# Mutating a minibinder against a CMP/dCMP-type deaminase domain

The target was a CMP/dCMP-type deaminase domain-containing protein from leotiomyceta.

Target sequence: MSSLSLNESHLAFMKAALSEARKSPPRDTNFCVGAVIVNTSTNTIIATGYTLEMPGNTHAEESALKKLATQHNTTEEGLNNVPDLASQQHAIYTTMEPCSRRLSSNKSCTDRILGQTKWLKAVYYGVGEPETFVQENTGRGKLVAAGLHVQHVPGLEDEILATAKAGHKDK

Starting binder, 68 residues: GLFDEDALRGIEDDAAFNRAFNEVLLRLARSPEGQEQMDRAIDILNERDDRRYPGAYEALRRAREARQ

Structure prediction before any mutation:
Amino acid sequence: MSSLSLNESHLAFMKAALSEARKSPPRDTNFCVGAVIVNTSTNTIIATGYTLEMPGNTHAEESALKKLATQHNTTEEGLNNVPDLASQQHAIYTTMEPCSRRLSSNKSCTDRILGQTKWLKAVYYGVGEPETFVQENTGRGKLVAAGLHVQHVPGLEDEILATAKAGHKDK
Amino acid sequence: GLFDEDALRGIEDDAAFNRAFNEVLLRLARSPEGQEQMDRAIDILNERDDRRYPGAYEALRRAREARQ
Repeated sequence: MSSLSLNESHLAFMKAALSEARKSPPRDTNFCVGAVIVNTSTNTIIATGYTLEMPGNTHAEESALKKLATQHNTTEEGLNNVPDLASQQHAIYTTMEPCSRRLSSNKSCTDRILGQTKWLKAVYYGVGEPETFVQENTGRGKLVAAGLHVQHVPGLEDEILATAKAGHKDK
Repeated sequence: GLFDEDALRGIEDDAAFNRAFNEVLLRLARSPEGQEQMDRAIDILNERDDRRYPGAYEALRRAREARQ
């Protein structure tokens, strides 16, 4: 059995995140986004999430983290104390770059990820905003400054954008 | 399809499931038609998690259904 190359692994996990994004109910007020959390020591998906999966206008990353916390009988904050997570390396794959602001609620997905740096070490995204763009999307800089590895996974941009904007019909 | 859904769903051992799932994931990722079957593979993973953690997902489903 041949080893999967690192780029092939990134693409496979991003395609899994895209599959999650396709489950998100389309609305004109949201992007349909999907995320998977991967144990990179074992190449296993340990949690999935998609936009609006949970009540409260949730983002994909939020849903994945909250489900993982429930699996370990802890709070989202308590994930930092789970020995199985702390002993291995993990990454999150998200179809769109985590935002640094929320329209409706408490923490941005960038801030949620920043709260998990004891075990979550990398963020892979399929589509990001142009750097000059949207001031709300300074999240990439915060993640890098906190020591996380942040990397674009190319090749799926058209499919990701079509899925993300499914509720944004021509007006 | 590109993989046997019932065979994958039937694997009870976690290590064996993870190995089989990774093989399926790779196969689907390499195939131009694989993205549509990726939905089915991910559903199998989530169904397995539902059986192991039944409370975690049920409230989510009810909230989604109530919004329909």

Every structure and binding outcome here came from computation, not from experiment.

## The binder's loop and helices 2 and 3

The Tyr53Ala substitution was predicted to be neutral for affinity, and the starting design remained the current lead. In the binder's loop, alanine still rested against the target's Gln71, suggesting that the aromatic ring added little. Elsewhere, the binder's Asp39 lost its salt bridge to the target's Arg22, and its Tyr57 lost a hydrogen bond to the target's Gln71, at no evident cost.

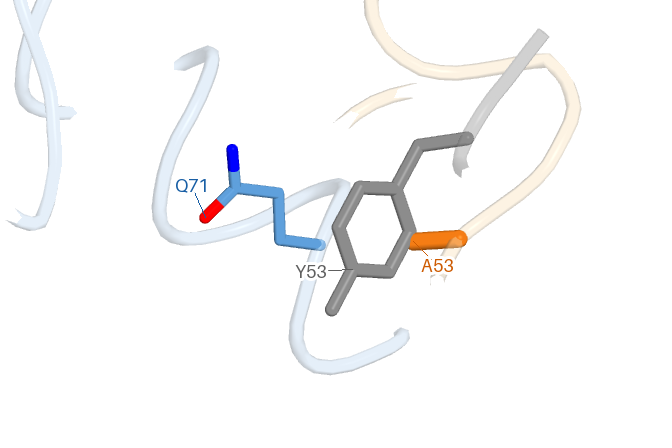
Tyr53Ala beside the target's Gln71, with the old side chain in gray, the new one in orange and target residues in blue. Throughout, dashed lines are the polar contacts of just the one model drawn; the text follows the consensus of the predictions, so the two can differ.

With Glu23Met + Asp39Tyr, the binder was expected to bind far less avidly, and no reliable complex emerged. Glu23, on helix 2, had made no lasting target contact. Asp39, on helix 3, had hydrogen-bonded to the target's Ser19 and paired with its Arg22. Replacing that small acid with a bulky, neutral ring was the likelier cause, though neither mutation was tested alone.

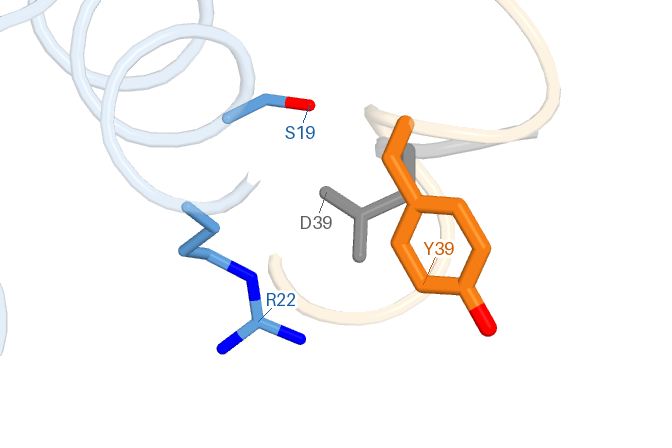
Asp39Tyr laid onto the earlier design's pose, with the target's Ser19 and Arg22.

Introducing Ala29Leu sharply decreased predicted affinity and left the binder's placement uncertain. Ala29, on helix 2, had sat against the target's Ala12 while its backbone hydrogen-bonded to the target's Lys15. So close an approach probably left room for a methyl group but not for leucine.

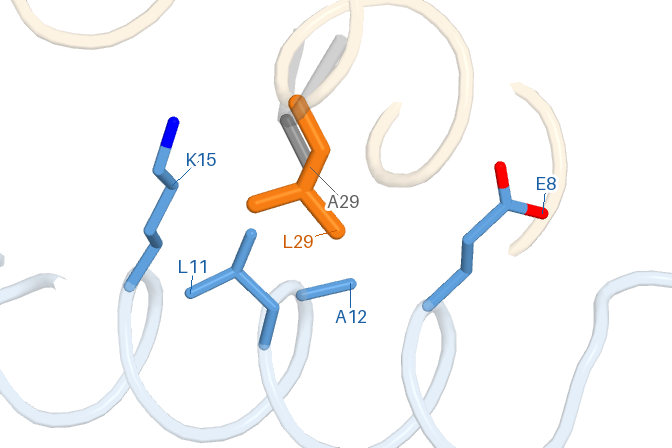
Ala29Leu laid onto the earlier design's pose, near the target's Glu8, Leu11, Ala12 and Lys15.

Phe21Ser + Asp49Glu was evaluated next. This design was predicted to bind far more weakly than the current lead, with no dependable binding mode. Phe21 on helix 2 had only grazed the target's Ile45, as Asp49 on helix 3 had the target's Gln71, so the contacts did not explain the loss. Removing the ring may have weakened the binder's own core.

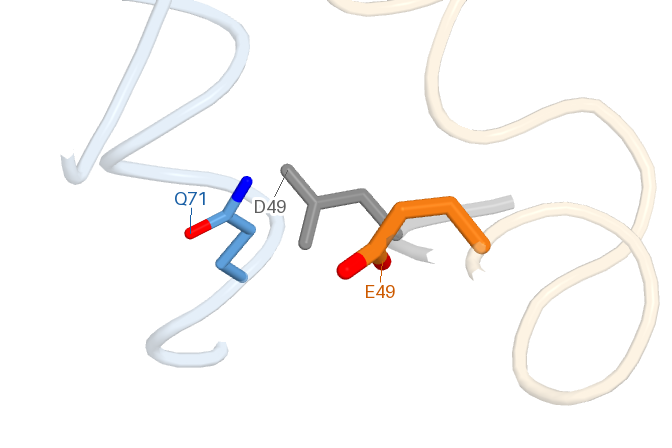
Asp49Glu laid onto the earlier design's pose, beside the target's Gln71.

According to the structural model, Leu25Val + Met38Trp greatly decreased binding, and the binder could not be placed with certainty. Leu25 on helix 2 had covered the target's Ala12 and Phe13, while Met38 on helix 3 had lain along the target's Lys15, Ala16 and Ser19. Shorter valine may have left a gap, or rigid tryptophan may have crowded a space suited to flexible methionine.

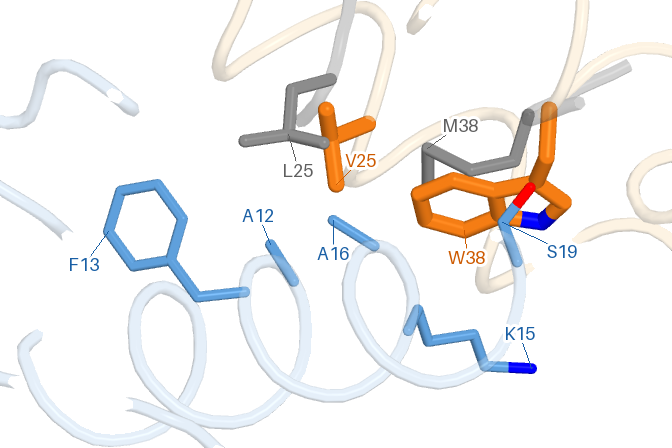
Leu25Val + Met38Trp, with the target's Ala12, Phe13, Lys15, Ala16 and Ser19.

## Near the target's Pro55, Arg22 and Ile45

The modeled complex suggested that Ala59Asp tightened binding, and this design became the current lead. On helix 4, alanine had made no persistent target contact, and aspartate only brushed the target's Pro55. That hardly accounted for the gain, which may have come from an indirect effect on how the helix sat.

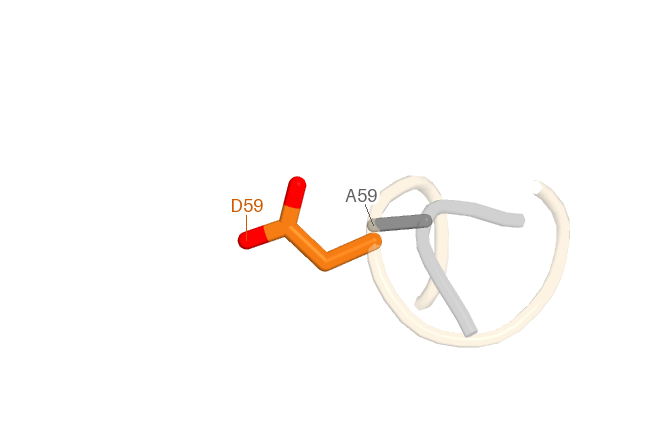
Ala59Asp, with no target residue close enough to be drawn.

The Gln35Glu substitution enhanced predicted affinity and was carried forward with Ala59Asp. Gln35, on helix 3, had hydrogen-bonded to the backbone of the target's Lys15 and touched its Leu18. Glutamate instead lay against the target's Arg22 and formed a salt bridge with it. This charge pairing apparently outweighed the old contacts and two losses elsewhere: the binder's Met38 left the target's Ala16, and the binder's Tyr57 gave up its hydrogen bond to the target's Gln71.

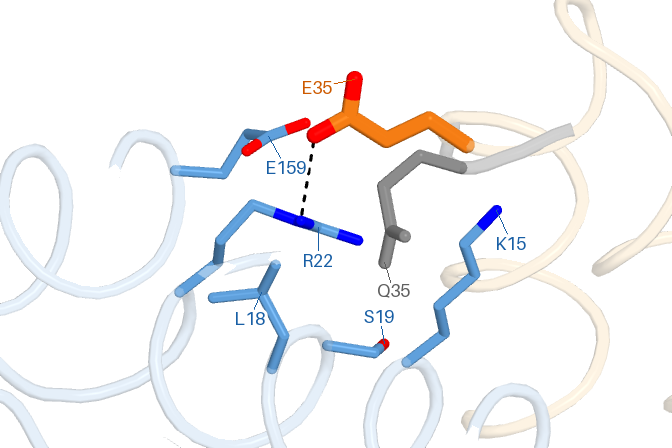
Gln35Glu among the target's Lys15, Leu18, Ser19, Arg22 and Glu159.

With Phe21Trp, the binder was expected to bind much less avidly, and its position on the target was unresolved. The marginal contact between Phe21 and the target's Ile45 offered little explanation. Since a larger ring was poorly tolerated on its own, and serine had appeared in another much weaker design, phenylalanine may have been filling a closely fitted space that supported helix 2.

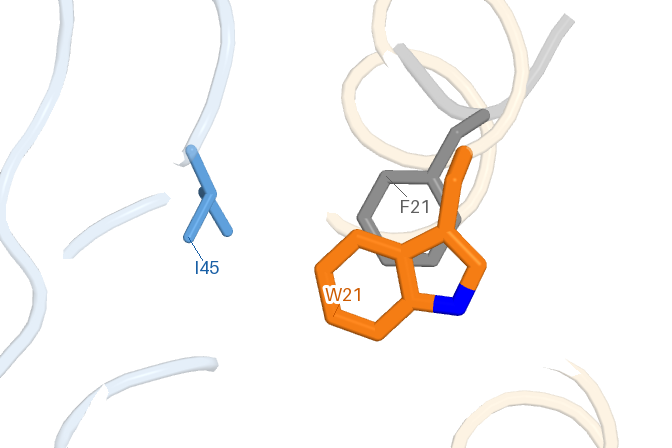
Phe21Trp laid onto the earlier design's pose, beside the target's Ile45.

Introducing Arg67Ala left predicted affinity essentially unchanged, so the current lead kept its arginine. Near the end of helix 4, Arg67 had only skimmed the target's Leu52, and alanine made no stable contact. The long, charged side chain seemed dispensable in this design.

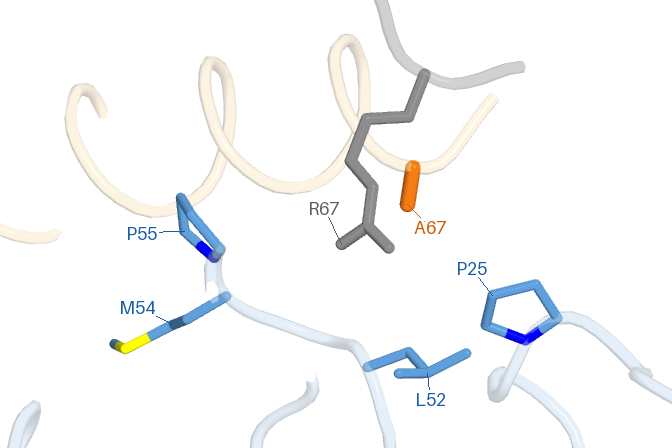
Arg67Ala near the target's Pro25, Leu52, Met54 and Pro55.

## The target's first helix and neighboring strands

Ala29Asp + Met38Arg was evaluated. The design was predicted to bind far more weakly than the current lead and yielded no trustworthy complex. Both mutations put charges into close contacts, Ala29 having lain against the target's Ala12 and Met38 against its Lys15. Aspartate, like leucine, may have been too large at position 29, and arginine may have been repelled by the target's lysine. Their effects could not be separated.

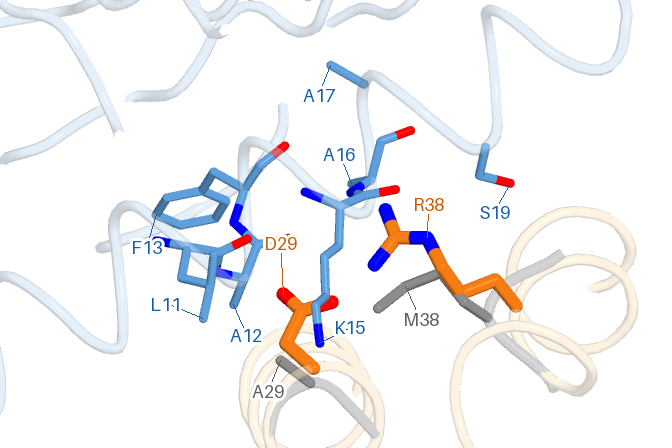
Ala29Asp + Met38Arg laid onto the earlier design's pose, with target residues including Ala12, Lys15, Ala16 and Ser19.

According to the structural model, Leu45Gln severely decreased binding, leaving no well-defined docking arrangement. Leu45, on helix 3, had made a hydrophobic contact with Ile45 on a target strand. Glutamine is similar in size, so the likely problem was polarity: burying an amide against a hydrocarbon costs it its hydrogen bonds to water.

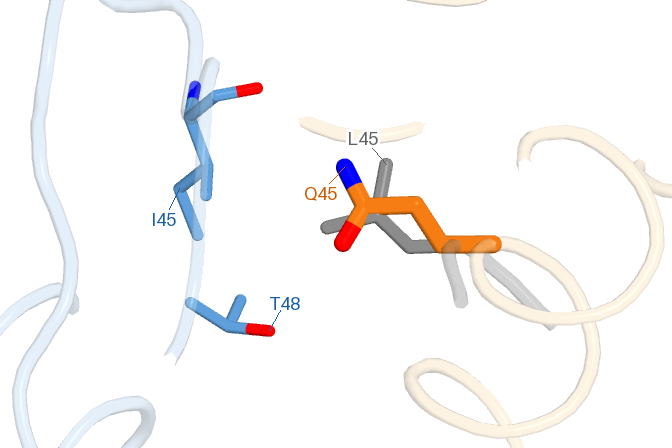
Leu45Gln laid onto the earlier design's pose, with the target's Ile45 and Thr48.

The modeled complex suggested that Asp39Thr loosened binding relative to the current lead. Aspartate's hydrogen bond to the target's Ser19 and salt bridge to its Arg22 gave way to faint contacts with the target's Ser19 and Lys23. The binder's Ile42 and Asn46 also lost touch with the target's Glu20, although the binder's Met38 gained the target's Ala16 and Ser19. Together with the earlier tyrosine design, this pointed to a preference for an acid facing these basic residues.

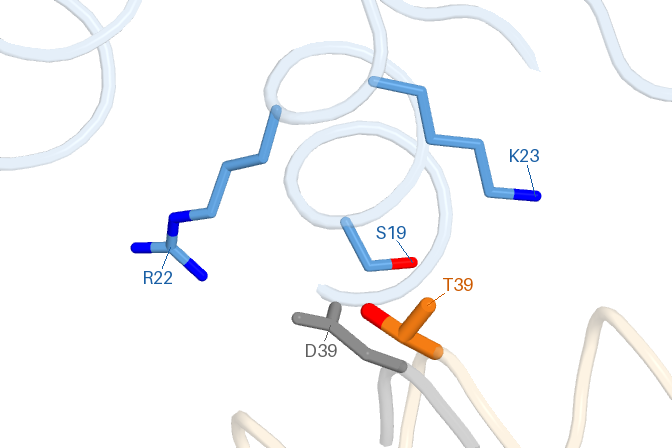
Asp39Thr with the target's Ser19, Arg22 and Lys23.

The Asn18Leu substitution was neutral for predicted affinity and was not kept. Both side chains leaned from helix 2 onto the target's Thr44, so extra hydrophobicity apparently bought nothing there. On helix 4, the binder's Tyr57 replaced its Ala56 against the target's Thr70 and regained a hydrogen bond to the target's Gln71, while on helix 3 the binder's Ile42 slipped off the target's Glu20.

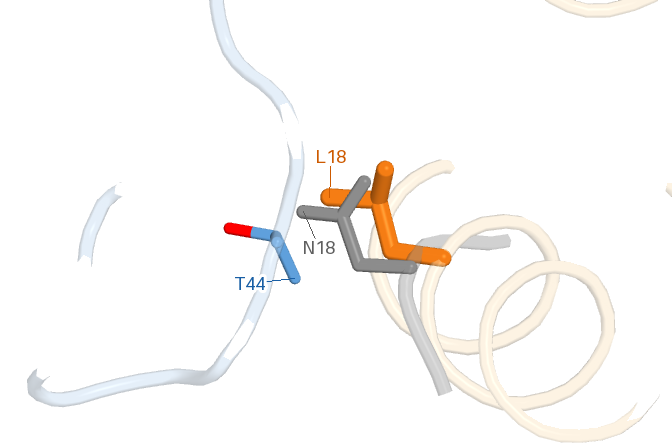
Asn18Leu beside the target's Thr44.

With Phe21Lys + Ile42Pro, the binder was expected to bind far less avidly, and no convincing complex formed in the model. Ile42 had spanned the target's Ala16, Ser19 and Glu20 from the middle of helix 3, where proline would break the helical hydrogen bonding. Lysine put a charge in place of the Phe21 ring, which had lightly touched the target's Ile45. Either change could have been enough.

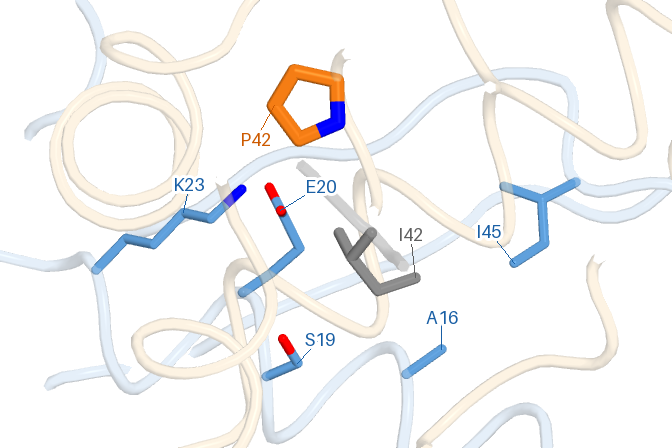
Ile42Pro laid onto the earlier design's pose, with the target's Ala16, Ser19, Glu20, Lys23 and Ile45.

## Helix 4, the adjoining loop and helix 2

Introducing Leu60Met left predicted affinity about the same, and the current lead stood. Leucine, on helix 4, had rested against the target's Met54 and Lys67. Methionine kept those contacts and also reached the target's Glu53, suggesting a site that accepted nonpolar side chains of different shapes.

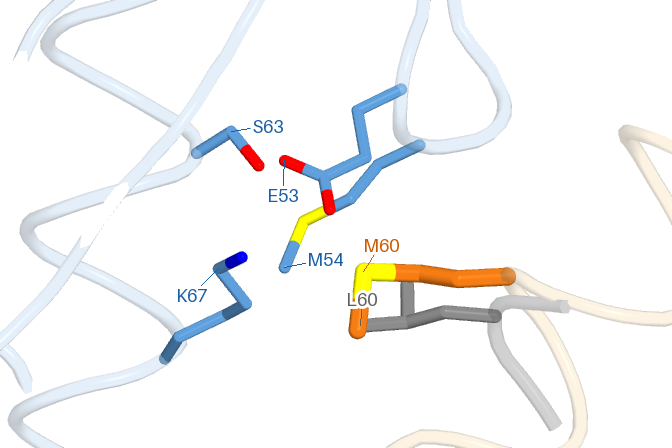
Leu60Met with the target's Glu53, Met54, Ser63 and Lys67.

Tyr53Asn was evaluated. This design was predicted to bind about as strongly as the current lead and was not adopted. Asparagine lost the loop's contact with the target's Gln71, but the binder's Tyr57 moved against that residue, hydrogen-bonded to it, and took over the target's Thr70 from the binder's Ala56. As with alanine, the ring at position 53 appeared unnecessary.

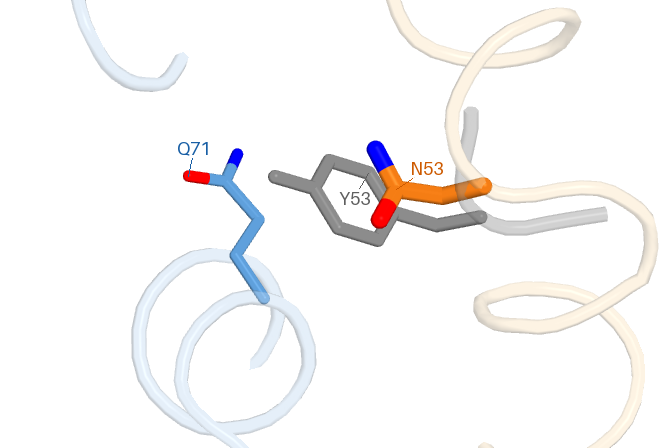
Tyr53Asn near the target's Gln71.

According to the structural model, Leu25Ile + Leu26Ser greatly decreased binding, with no settled position for the binder. On helix 2, Leu25 had contacted the target's Ala12 and Phe13, while Leu26 had just reached its Glu8, Ser9 and Ala12. Isoleucine, like the earlier valine, branches next to the backbone and may have fitted poorly, while serine removed nonpolar surface. Position 25 was never changed alone, so its role remained an inference.

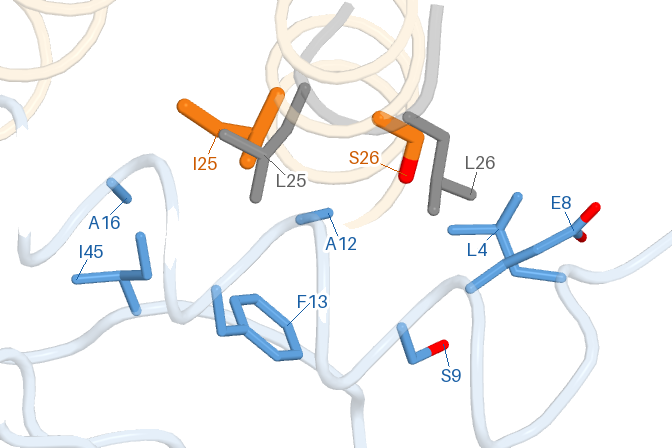
Leu25Ile + Leu26Ser, with target residues including Glu8, Ser9, Ala12 and Phe13.

The modeled complex suggested that Asn22Phe + Leu60Val tightened binding, making this design the current lead. On helix 2, Asn22 had only glanced off the target's Phe13 and Asn43, whereas phenylalanine settled against both and against the target's Ser9. On helix 4, valine kept the target's Met54 and traded its Lys67 for its Glu53. Nearby, the binder's Leu26, Ala56 and Asp59 gained contacts with the target's Glu8, Lys67 and Met54, respectively, while the binder's Leu25 lost the target's Ala12. The new aromatic contact was a plausible source of the gain, but neither mutation was isolated.

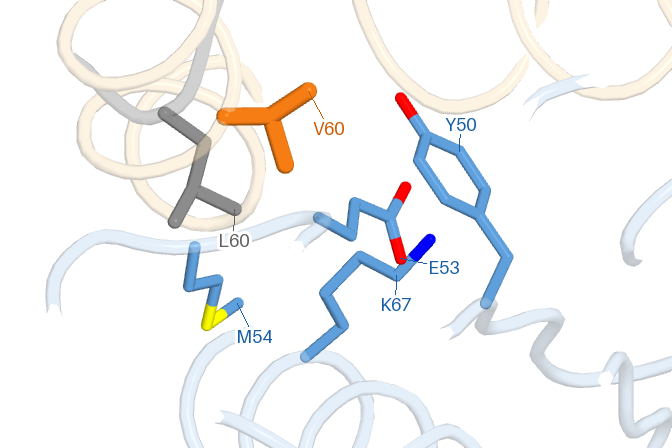
Leu60Val with the target's Tyr50, Glu53, Met54 and Lys67.

## What this target wants from a binder

The best design carried Asn22Phe + Gln35Glu + Ala59Asp + Leu60Val. It was predicted to bind far better than the starting binder, with a confidently modeled interface.

Final sequence: GLFDEDALRGIEDDAAFNRAFFEVLLRLARSPEGEEQMDRAIDILNERDDRRYPGAYEDVRRAREARQ

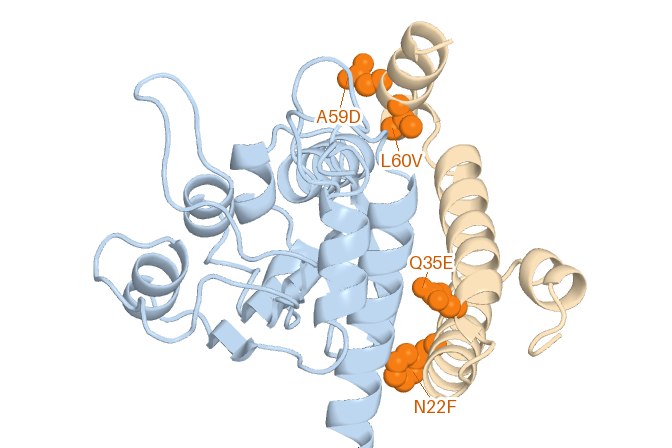
The whole final complex, with the target in pale blue, the binder in pale orange and side chains that differ from the start as orange spheres.

The predictions favored a snug, largely nonpolar surface against the target's first helix and its Ile45. On the binder, that meant a small Ala29, a hydrophobic Leu45, and Phe21, possibly as internal support. The binder's Phe22, Leu25, Leu26, Met38 and Ile42 completed this surface, although their evidence came only from paired mutations.

Facing the target's Arg22, the predictions favored acids at binder positions 35 and 39, even though the binder's Glu35 ended up near the like-charged target Glu159. Salt bridges from the binder's Arg30 and Asp43 to the target's Glu8 and Lys23 were present but untested. On helix 4, the models favored Asp59 and accommodated a nonpolar residue at position 60, beside the target's Met54. Binder positions 18, 53 and 67 tolerated the replacements tried.

The predictions argued most directly against extra bulk at binder positions 21 and 29, a polar side chain at 45, and loss of the acid at 39. Less directly, they disfavored charges at 21, 29 and 38, tryptophan at 38, valine or isoleucine at 25, serine at 26, and proline within helix 3.